Student: The target is an Lrp/AsnC family leucine-responsive transcriptional regulator from Alphaproteobacteria.
Target sequence: MLVKGGFSAHRHYMDAFDAKILEAVQQNARLTAEALSETVGLSADACRKRLAKLRASGVIEAEIAIVRPEKVGRGLMLIVEVSLQNERKVDLDRFKQRMSEAPEVMQCYYVTGNSDFVLILSVRDMADYDAFSRRYFFEEDNVVRFRTSAVMDRVKVGFSVPVTLV
Starting minibinder: MSPDEYIKVLKIVIDFMKEYGAKLTKEEKKERIKELFLENGFSEELFDKFDREQGLGMNLTYNKQ

Structure prediction before any mutation:
């Protein structure tokens, strides 16, 4: 194995079987090792051991349920691009902290481009967004611009990552 | 534009798009949203400004400065 550190470094603990397992479990995390063995071409015991390793190593970051927002009364989904006036590390960290604590914020990304952050929100209605935007945008002096887009259709929702061996 | 006006305009656009978004051309959406602006007391100048800056029908930008 090559020395760790570089892009082409030796540390390649994932192989084609691990990739097949990851592809399958991203579609259905409830698959048994027995079901995986039929697709992956390994014994159930081998799949079980590889799954345990992928979980313990953190390659599998989380296993969570995806809730439909409209089924729990939070079907107004908004995408908000936010621009800050001051972009020093302390200013960015303050905004990041406030967003991480806000339950309406499903996702928050610090981005390149014309805006500083992209937010994915789930709220009940416009009254909720009115209250949210007042607290976090209008009353926050460092927020100088934001753009609100409503999600009209959830065309594809998920966290799947194509597994590519390097 | 005040925060109250921003929220009102945003609601108008969202409600319109939920009902008519798939049924109309971009030009038809623009014309109908302009009518809704005027009906709700917003000026044609404000609509024209938003149309230039926002690419109407889909989202709204709020500038605090």
All structures and outcomes here are computed, not measured: each effect comes from comparing how a structure prediction model scores the interfaces of two designs.

Student: The first variant carries two swaps in the binder's strand, p.Leu60Met and p.Asn63Leu. Leu60 pairs backbone to backbone with the target's Thr148, and Asn63 packs against the target's Arg145. Describe the predicted binding consequence.

Tutor: None. The incumbent, still the starting design, stays. Met60 keeps the backbone pairing and Leu63 still lies against Arg145. Probably the pairing matters more here than the side chains, since a backbone hydrogen bond can survive a change of side chain.

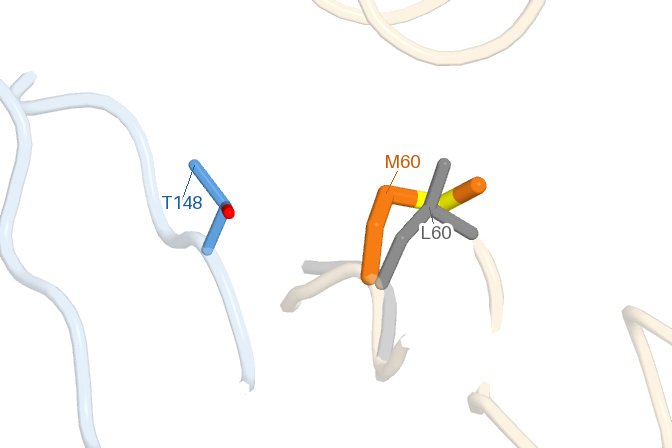
Close-up of p.Leu60Met beside the target's Thr148, with the old side chain in gray, the new one in orange and the target in blue. In every panel, a dashed line is a polar contact in that particular model; only those that persist from model to model count as bonds in the text.

Student: Next come p.Ile7Pro and p.Met17Tyr, both in helix 1. Ile7 packs on the target's Met126 and Asp130, while Met17 only grazes Met152. True or false: this variant is predicted to bind less tightly than the incumbent?

Tutor: True, it is predicted to bind less tightly, so the incumbent stays. Neither new residue is placed with confidence. Proline tends to disrupt a helix, which is a likely reason, though the Tyr17 swap is not tested separately.

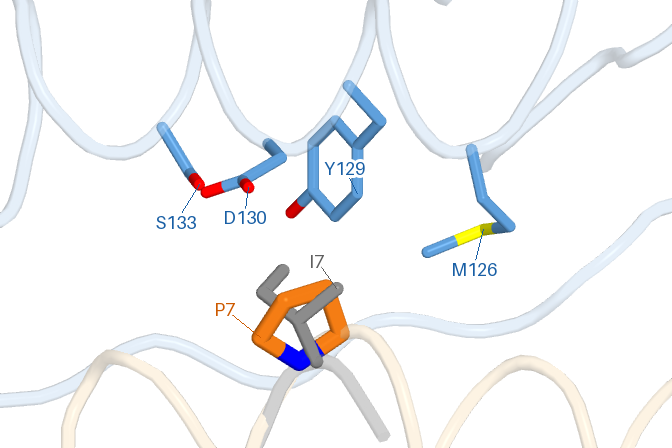
Close-up of p.Ile7Pro near the target's Met126, Tyr129, Asp130 and Ser133.

Student: Now the start of helix 1, with p.Pro3Trp and p.Asp4Tyr. Pro3 packs on the target's Phe138, and Asp4 forms a salt bridge with its Arg134. Does this variant enhance predicted binding?

Tutor: No, the prediction is reduced binding, and the swaps are dropped. Neither Trp3 nor Tyr4 settles into a reliable position. Tyrosine has no negative charge to offer Arg134, so losing the salt bridge may contribute, but the pair can't be untangled.

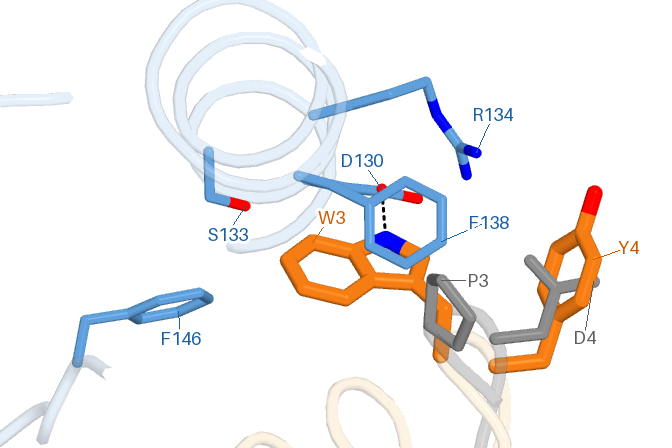
Close-up of p.Pro3Trp and p.Asp4Tyr near the target's Asp130, Ser133, Arg134, Phe138 and Phe146.

Student: What about p.Tyr6Trp with p.Ile14Phe? Tyr6 packs on the target's Phe138 and Phe146 and hydrogen-bonds to Thr148. Ile14, further along helix 1, packs on Ala150. Would this variant be expected to lose grip on the target?

Tutor: Yes, its grip is expected to loosen, and the incumbent stays. Yet contacts increase: Trp6 touches both phenylalanines plus Tyr129, and Phe14 reaches Leu78, Thr148, Ser149 and Ala150. What disappears is the hydrogen bond to Thr148, a possible cause, though either swap could be to blame.

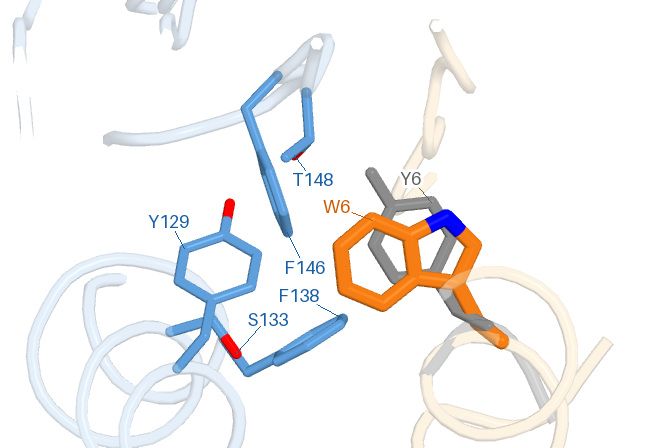
Close-up of p.Tyr6Trp near the target's Tyr129, Ser133, Phe138, Phe146 and Thr148.

Student: A single swap now, p.Leu10Glu. Leu10 sits mid-helix and packs on the target's Met126, Tyr129 and Thr148. How would predicted binding shift?

Tutor: It would likely weaken, so Leu10 stays in the incumbent. Glu10 has no confidently modelled position. The likely reason is that a charged side chain is a poor replacement for a greasy one beside Met126 and Tyr129.

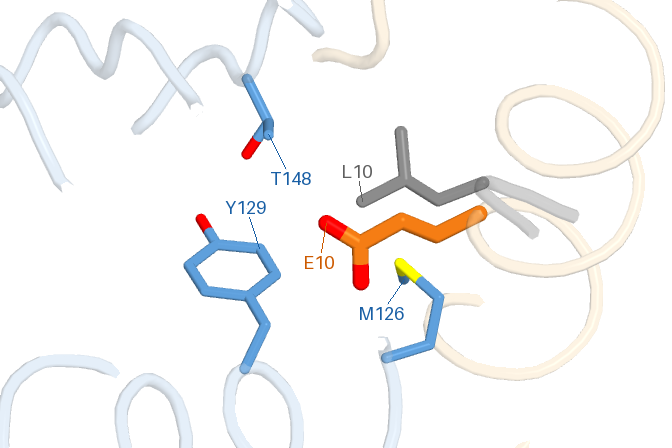
Close-up of p.Leu10Glu near the target's Met126, Tyr129 and Thr148.

Student: Back to position 6, this time alone: p.Tyr6His. The tyrosine still has its two phenylalanines, Phe138 and Phe146, and its hydrogen bond to Thr148. A verdict on the predicted consequence?

Tutor: Decline. The incumbent keeps Tyr6. His6 holds on to Phe146 but gives up Phe138 and the hydrogen bond, and the binder's Asp4 now lies close to the target's Asp130, like charge near like. The smaller ring probably can't cover what tyrosine covers.

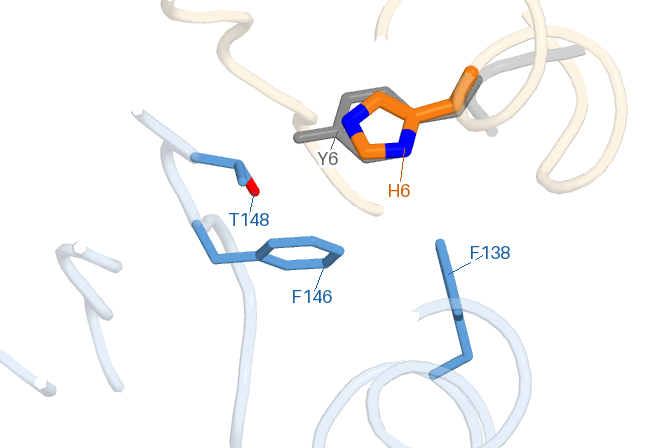
Close-up of p.Tyr6His near the target's Phe138, Phe146 and Thr148.

Student: Then p.Lys18Ile, lower on helix 1, where Lys18 packs on the target's Met152. True or false: the variant is predicted to bind less tightly than the incumbent?

Tutor: False; predicted binding is roughly equal, and the incumbent is unchanged. Ile18 hardly reaches Met152, but the binder's neighboring Met17 now packs there. That substitution of one contact for another may explain the balance.

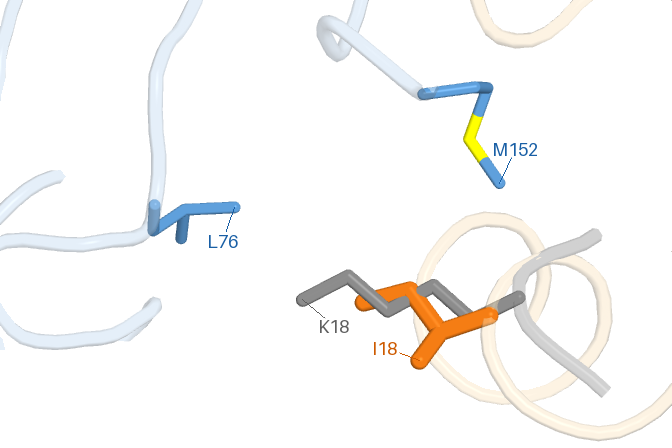
Close-up of p.Lys18Ile near the target's Leu76 and Met152.

Student: Next, p.Ile14Asp with p.Met58Ser. Ile14 packs on the target's Ala150, and Met58, in a loop, has only marginal contact with Ser149 and Ala150. Does the pair enhance predicted binding?

Tutor: No, it is predicted to reduce binding, and neither swap is kept. Asp14 touches Met126 and Ala150, and Ser58 gains a backbone pairing with Ala150. Elsewhere, though, Tyr6 loses Phe138 and Ile7 loses Met126. A charge set among nonpolar target residues is a plausible culprit, but Ser58 isn't ruled out.

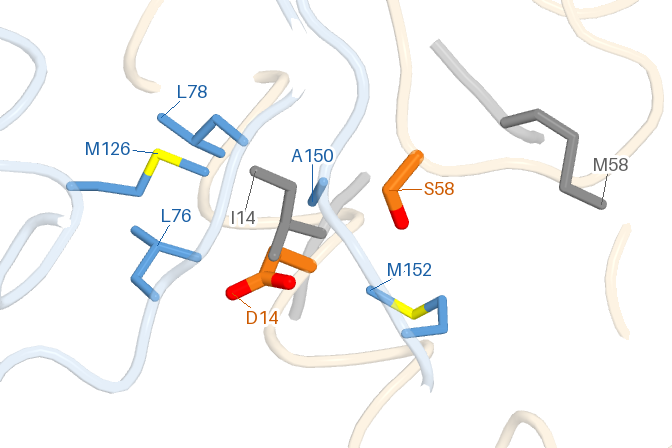
Close-up of p.Ile14Asp and p.Met58Ser near the target's Leu76, Leu78, Met126, Ala150 and Met152.

Student: Now p.Glu35Lys and p.Thr61Ser. Glu35, in helix 2, has no steady contact with the target; Thr61, in the strand, packs on Arg145 and Arg147. Would this variant be expected to lose grip?

Tutor: No, its predicted grip stays about the same, and so does the incumbent. Ser61 trades packing for a hydrogen bond to Arg147, and the binder's Gln54 also hydrogen-bonds to that arginine. The new polar contacts may offset the lost packing.

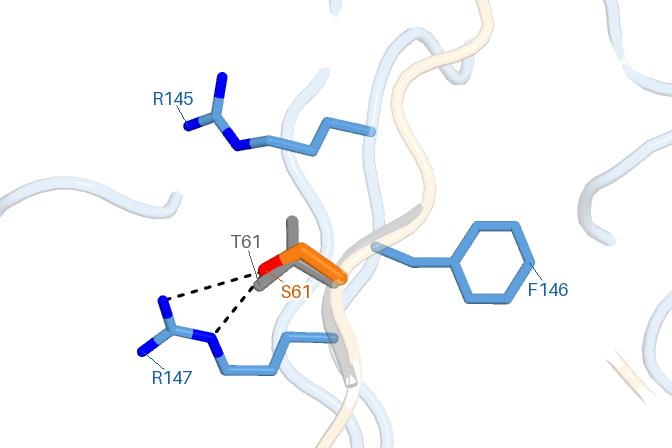
Close-up of p.Thr61Ser near the target's Arg145, Phe146 and Arg147.

Student: Consider p.Val9Ile in helix 1 with p.Gln54Asp in helix 3. In the incumbent, neither old residue steadily touches the target. How would predicted binding shift?

Tutor: It would probably strengthen, so this variant becomes the incumbent. Asp54 forms a salt bridge with the target's Arg147, and its backbone hydrogen-bonds to the same residue. Ile9 still makes no steady contact, while Met17 now packs on Met152. Opposite charges meeting at Arg147 are the likeliest reason, but Ile9 may share in it.

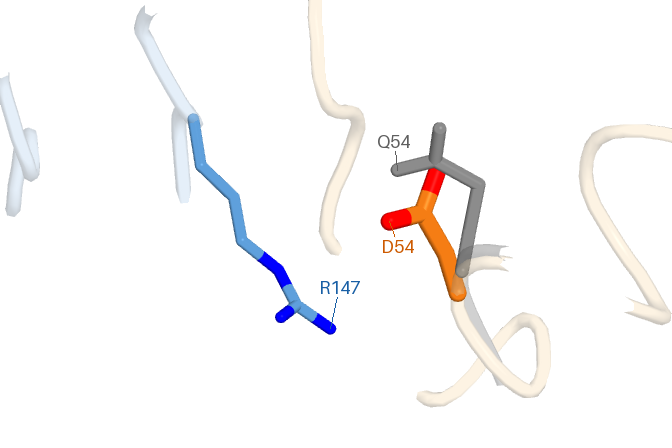
Close-up of p.Gln54Asp near the target's Arg147.

Student: On that new incumbent come p.Leu60Gln and p.Lys64Tyr. Leu60 has its backbone pairing with Thr148. Lys64 sends its side chain to the backbone of the target's Phe137, Phe138, Glu140 and Val143, packs on Phe138, Val143 and Val144, and pairs backbone to backbone with Val144. A verdict on the predicted consequence?

Tutor: Decline, and a large one. The incumbent stays. Both positions lose all steady contact with the target, strand pairing included. Tyrosine lacks the positive charge and reach of lysine, which may matter most, though Gln60 is changed at the same time.

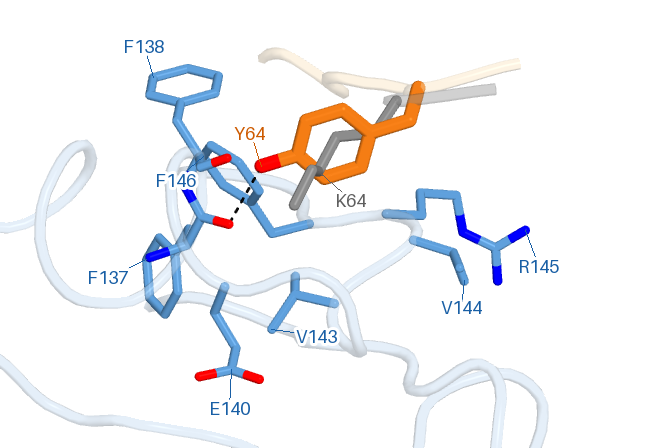
Close-up of p.Lys64Tyr near the target's Phe137, Phe138, Glu140, Val143, Val144, Arg145 and Phe146.

Student: Alone this time, p.Asn59Ser. Loop residue Asn59 hydrogen-bonds to the target's Arg147 and packs on Arg147 and Ser149. True or false: the variant is predicted to bind less tightly?

Tutor: False; the prediction is roughly equal binding, and the incumbent keeps Asn59. Ser59 makes the same contacts, presumably because it too is small and polar.

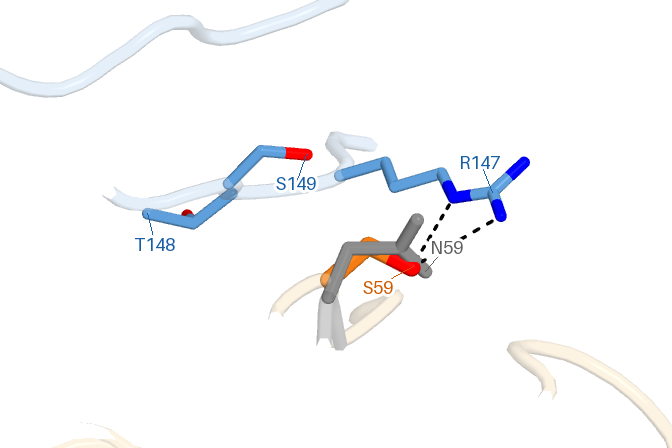
Close-up of p.Asn59Ser near the target's Arg147, Thr148 and Ser149.

Student: And p.Asp4Asn with p.Tyr6Asp? Asp4 has its salt bridge with Arg134, and Tyr6 its contacts with Phe138, Phe146 and Thr148. Does the variant enhance predicted binding?

Tutor: No, predicted binding drops sharply, and the incumbent stays. Neither new residue has a dependable position. Together the swaps remove a charge that suits Arg134 and an aromatic ring that suits two phenylalanines, so both losses may count.

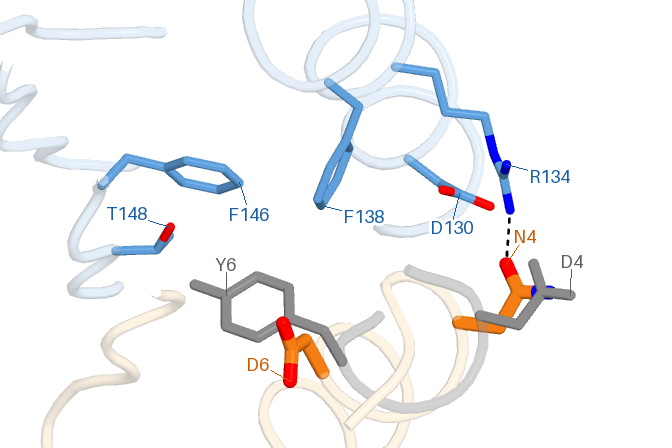
Close-up of p.Asp4Asn and p.Tyr6Asp near the target's Asp130, Arg134, Phe138, Phe146 and Thr148.

Student: Position 3 returns with p.Pro3His, joined by p.Leu46Lys. Pro3 packs on Phe138; Leu46, in helix 3, has no steady target contact. Would this variant be expected to lose grip?

Tutor: Yes, its grip is expected to loosen, so neither swap is carried forward. His3 actually gains hydrogen bonds to the target's Asp130, Ser133 and Arg134 and still touches Phe138. Met17 loses Met152, but the contacts don't really explain the result, and Lys46 can't be excluded.

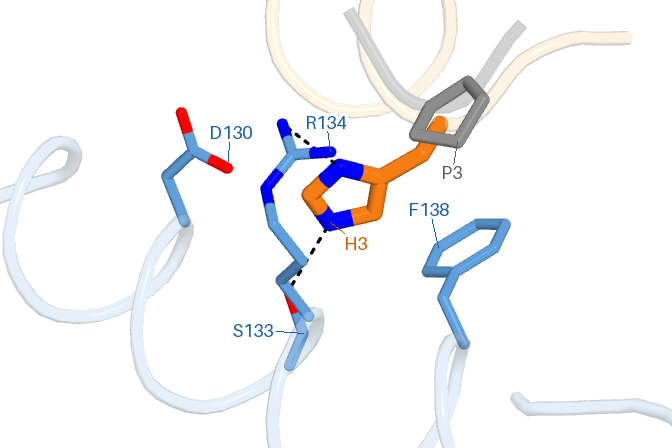
Close-up of p.Pro3His near the target's Asp130, Ser133, Arg134 and Phe138.

Student: Here p.Asn59Ser comes back, paired with p.Asp51Leu. Asn59 has its usual contacts with Arg147 and Ser149, and Asp51, in helix 3, has no steady contact. How would predicted binding shift?

Tutor: It would probably strengthen, and this variant is the new incumbent. Ser59 repeats the asparagine's contacts, and Leu51 still makes none. Since Ser59 alone is about neutral on the same background, the gain seems to depend on Leu51, but no target contact shows how.

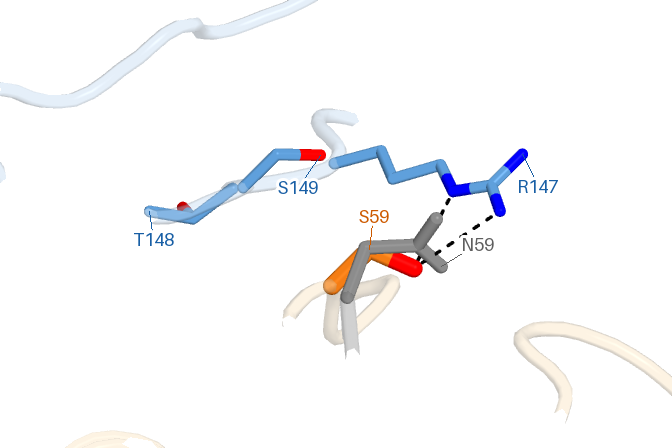
Close-up of p.Asn59Ser near the target's Arg147, Thr148 and Ser149, in the variant that also carries p.Asp51Leu.

Student: Two strand swaps follow, p.Leu60Tyr and p.Tyr62Arg. Leu60 pairs with Thr148 through its backbone; Tyr62 does so with Phe146 and also packs on Phe138 and Phe146. A verdict on the predicted consequence?

Tutor: Decline. The incumbent keeps Leu60 and Tyr62. The binder's pose shifts: Tyr60 takes over the contacts Tyr62 had, and Arg62 takes over much of Lys64's role, including the bonds to the target's backbone. Contacts of Ser59 and Thr61 are lost along the way, which may be the cost of the move.

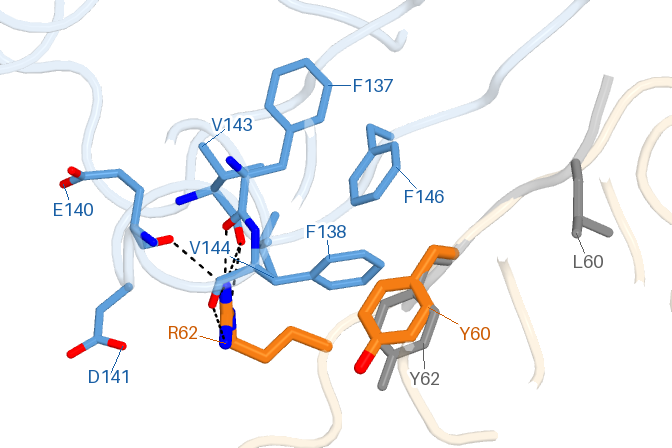
Close-up of p.Leu60Tyr and p.Tyr62Arg, the old binder laid onto the new pose, near the target's Phe137, Phe138, Glu140, Asp141, Val143, Val144 and Phe146.

Student: Then p.Asn63Met by itself, where Asn63 packs on the target's Arg145. True or false: it is predicted to bind less tightly than the incumbent?

Tutor: False; predicted binding is roughly equal, and the incumbent stands. Met63 packs on Arg145 as well, so this spot seems undemanding about polarity.

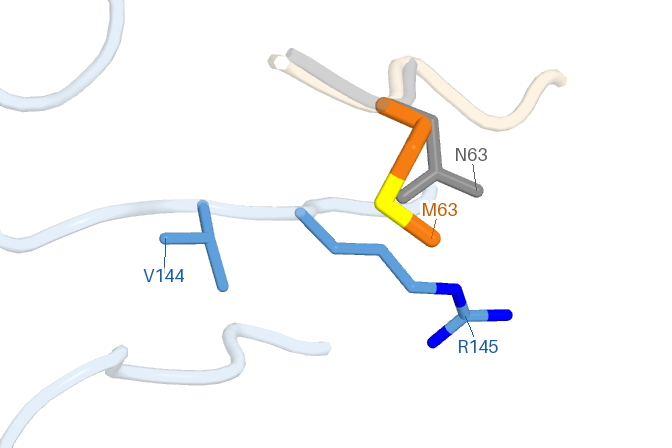
Close-up of p.Asn63Met near the target's Val144 and Arg145.

Student: Now p.Met17Glu, alone in helix 1. In the incumbent, Met17 packs on the target's Met152. Does the swap enhance predicted binding?

Tutor: Yes, by a large margin, and it becomes the incumbent. Glu17 still packs on Met152, Ile7 adds Tyr129, and Gln65 packs on Val144. Those contacts are modest beside the size of the predicted gain, so the cause stays open.

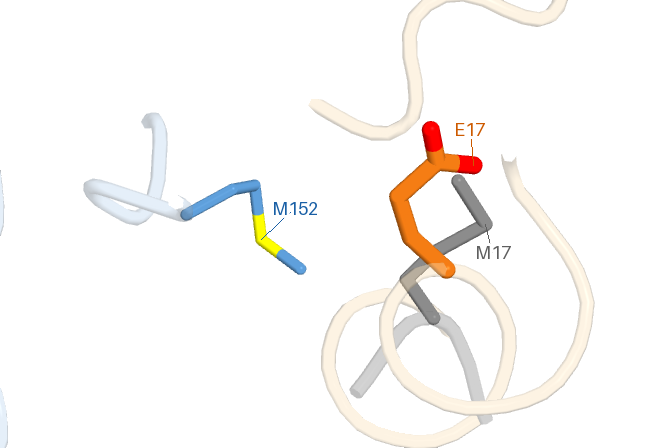
Close-up of p.Met17Glu near the target's Met152.

Student: Which design is the overall best, then?

Tutor: That last incumbent, predicted to bind far better than the starting design. It carries Ile9, Glu17, Leu51, Asp54 and Ser59.
Final sequence: MSPDEYIKILKIVIDFEKEYGAKLTKEEKKERIKELFLENGFSEELFDKFLREDGLGMSLTYNKQ

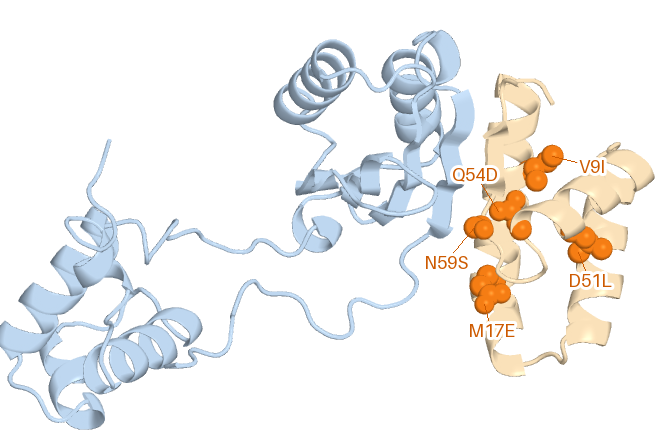
The whole final complex, with the target in pale blue, the binder in pale orange and the side chains that differ from the start as orange spheres.

Student: So what does this target want from a binder?

Tutor: The predictions favor a helix with a greasy face: Leu10 against Met126 and Tyr129, with Ile7 and Ile14 alongside. Glutamate at 10 is clearly disfavored; proline at 7 and aspartate at 14 look poor too, but each is tested only with a partner. Position 6 favors tyrosine, which combines an aromatic ring for Phe138 and Phe146 with a hydrogen bond to Thr148; histidine alone falls short.

Charges are best matched to the target's arginines: Asp4 to Arg134 and Asp54 to Arg147, though neither is isolated. Glu17 beside Met152 is strongly favored without a clear explanation.

The strand should keep its backbone pairing, with Tyr62 on the phenylalanines and Lys64 reaching the target's backbone; changes there come only in pairs, so their separate weights are uncertain. Positions 18, 59 and 63 tolerate the single swaps tried, which makes them poor places to expect large predicted gains. And a longer contact list is no guarantee: Trp6 with Phe14, and His3 with Lys46, both add contacts and are still predicted to bind less well.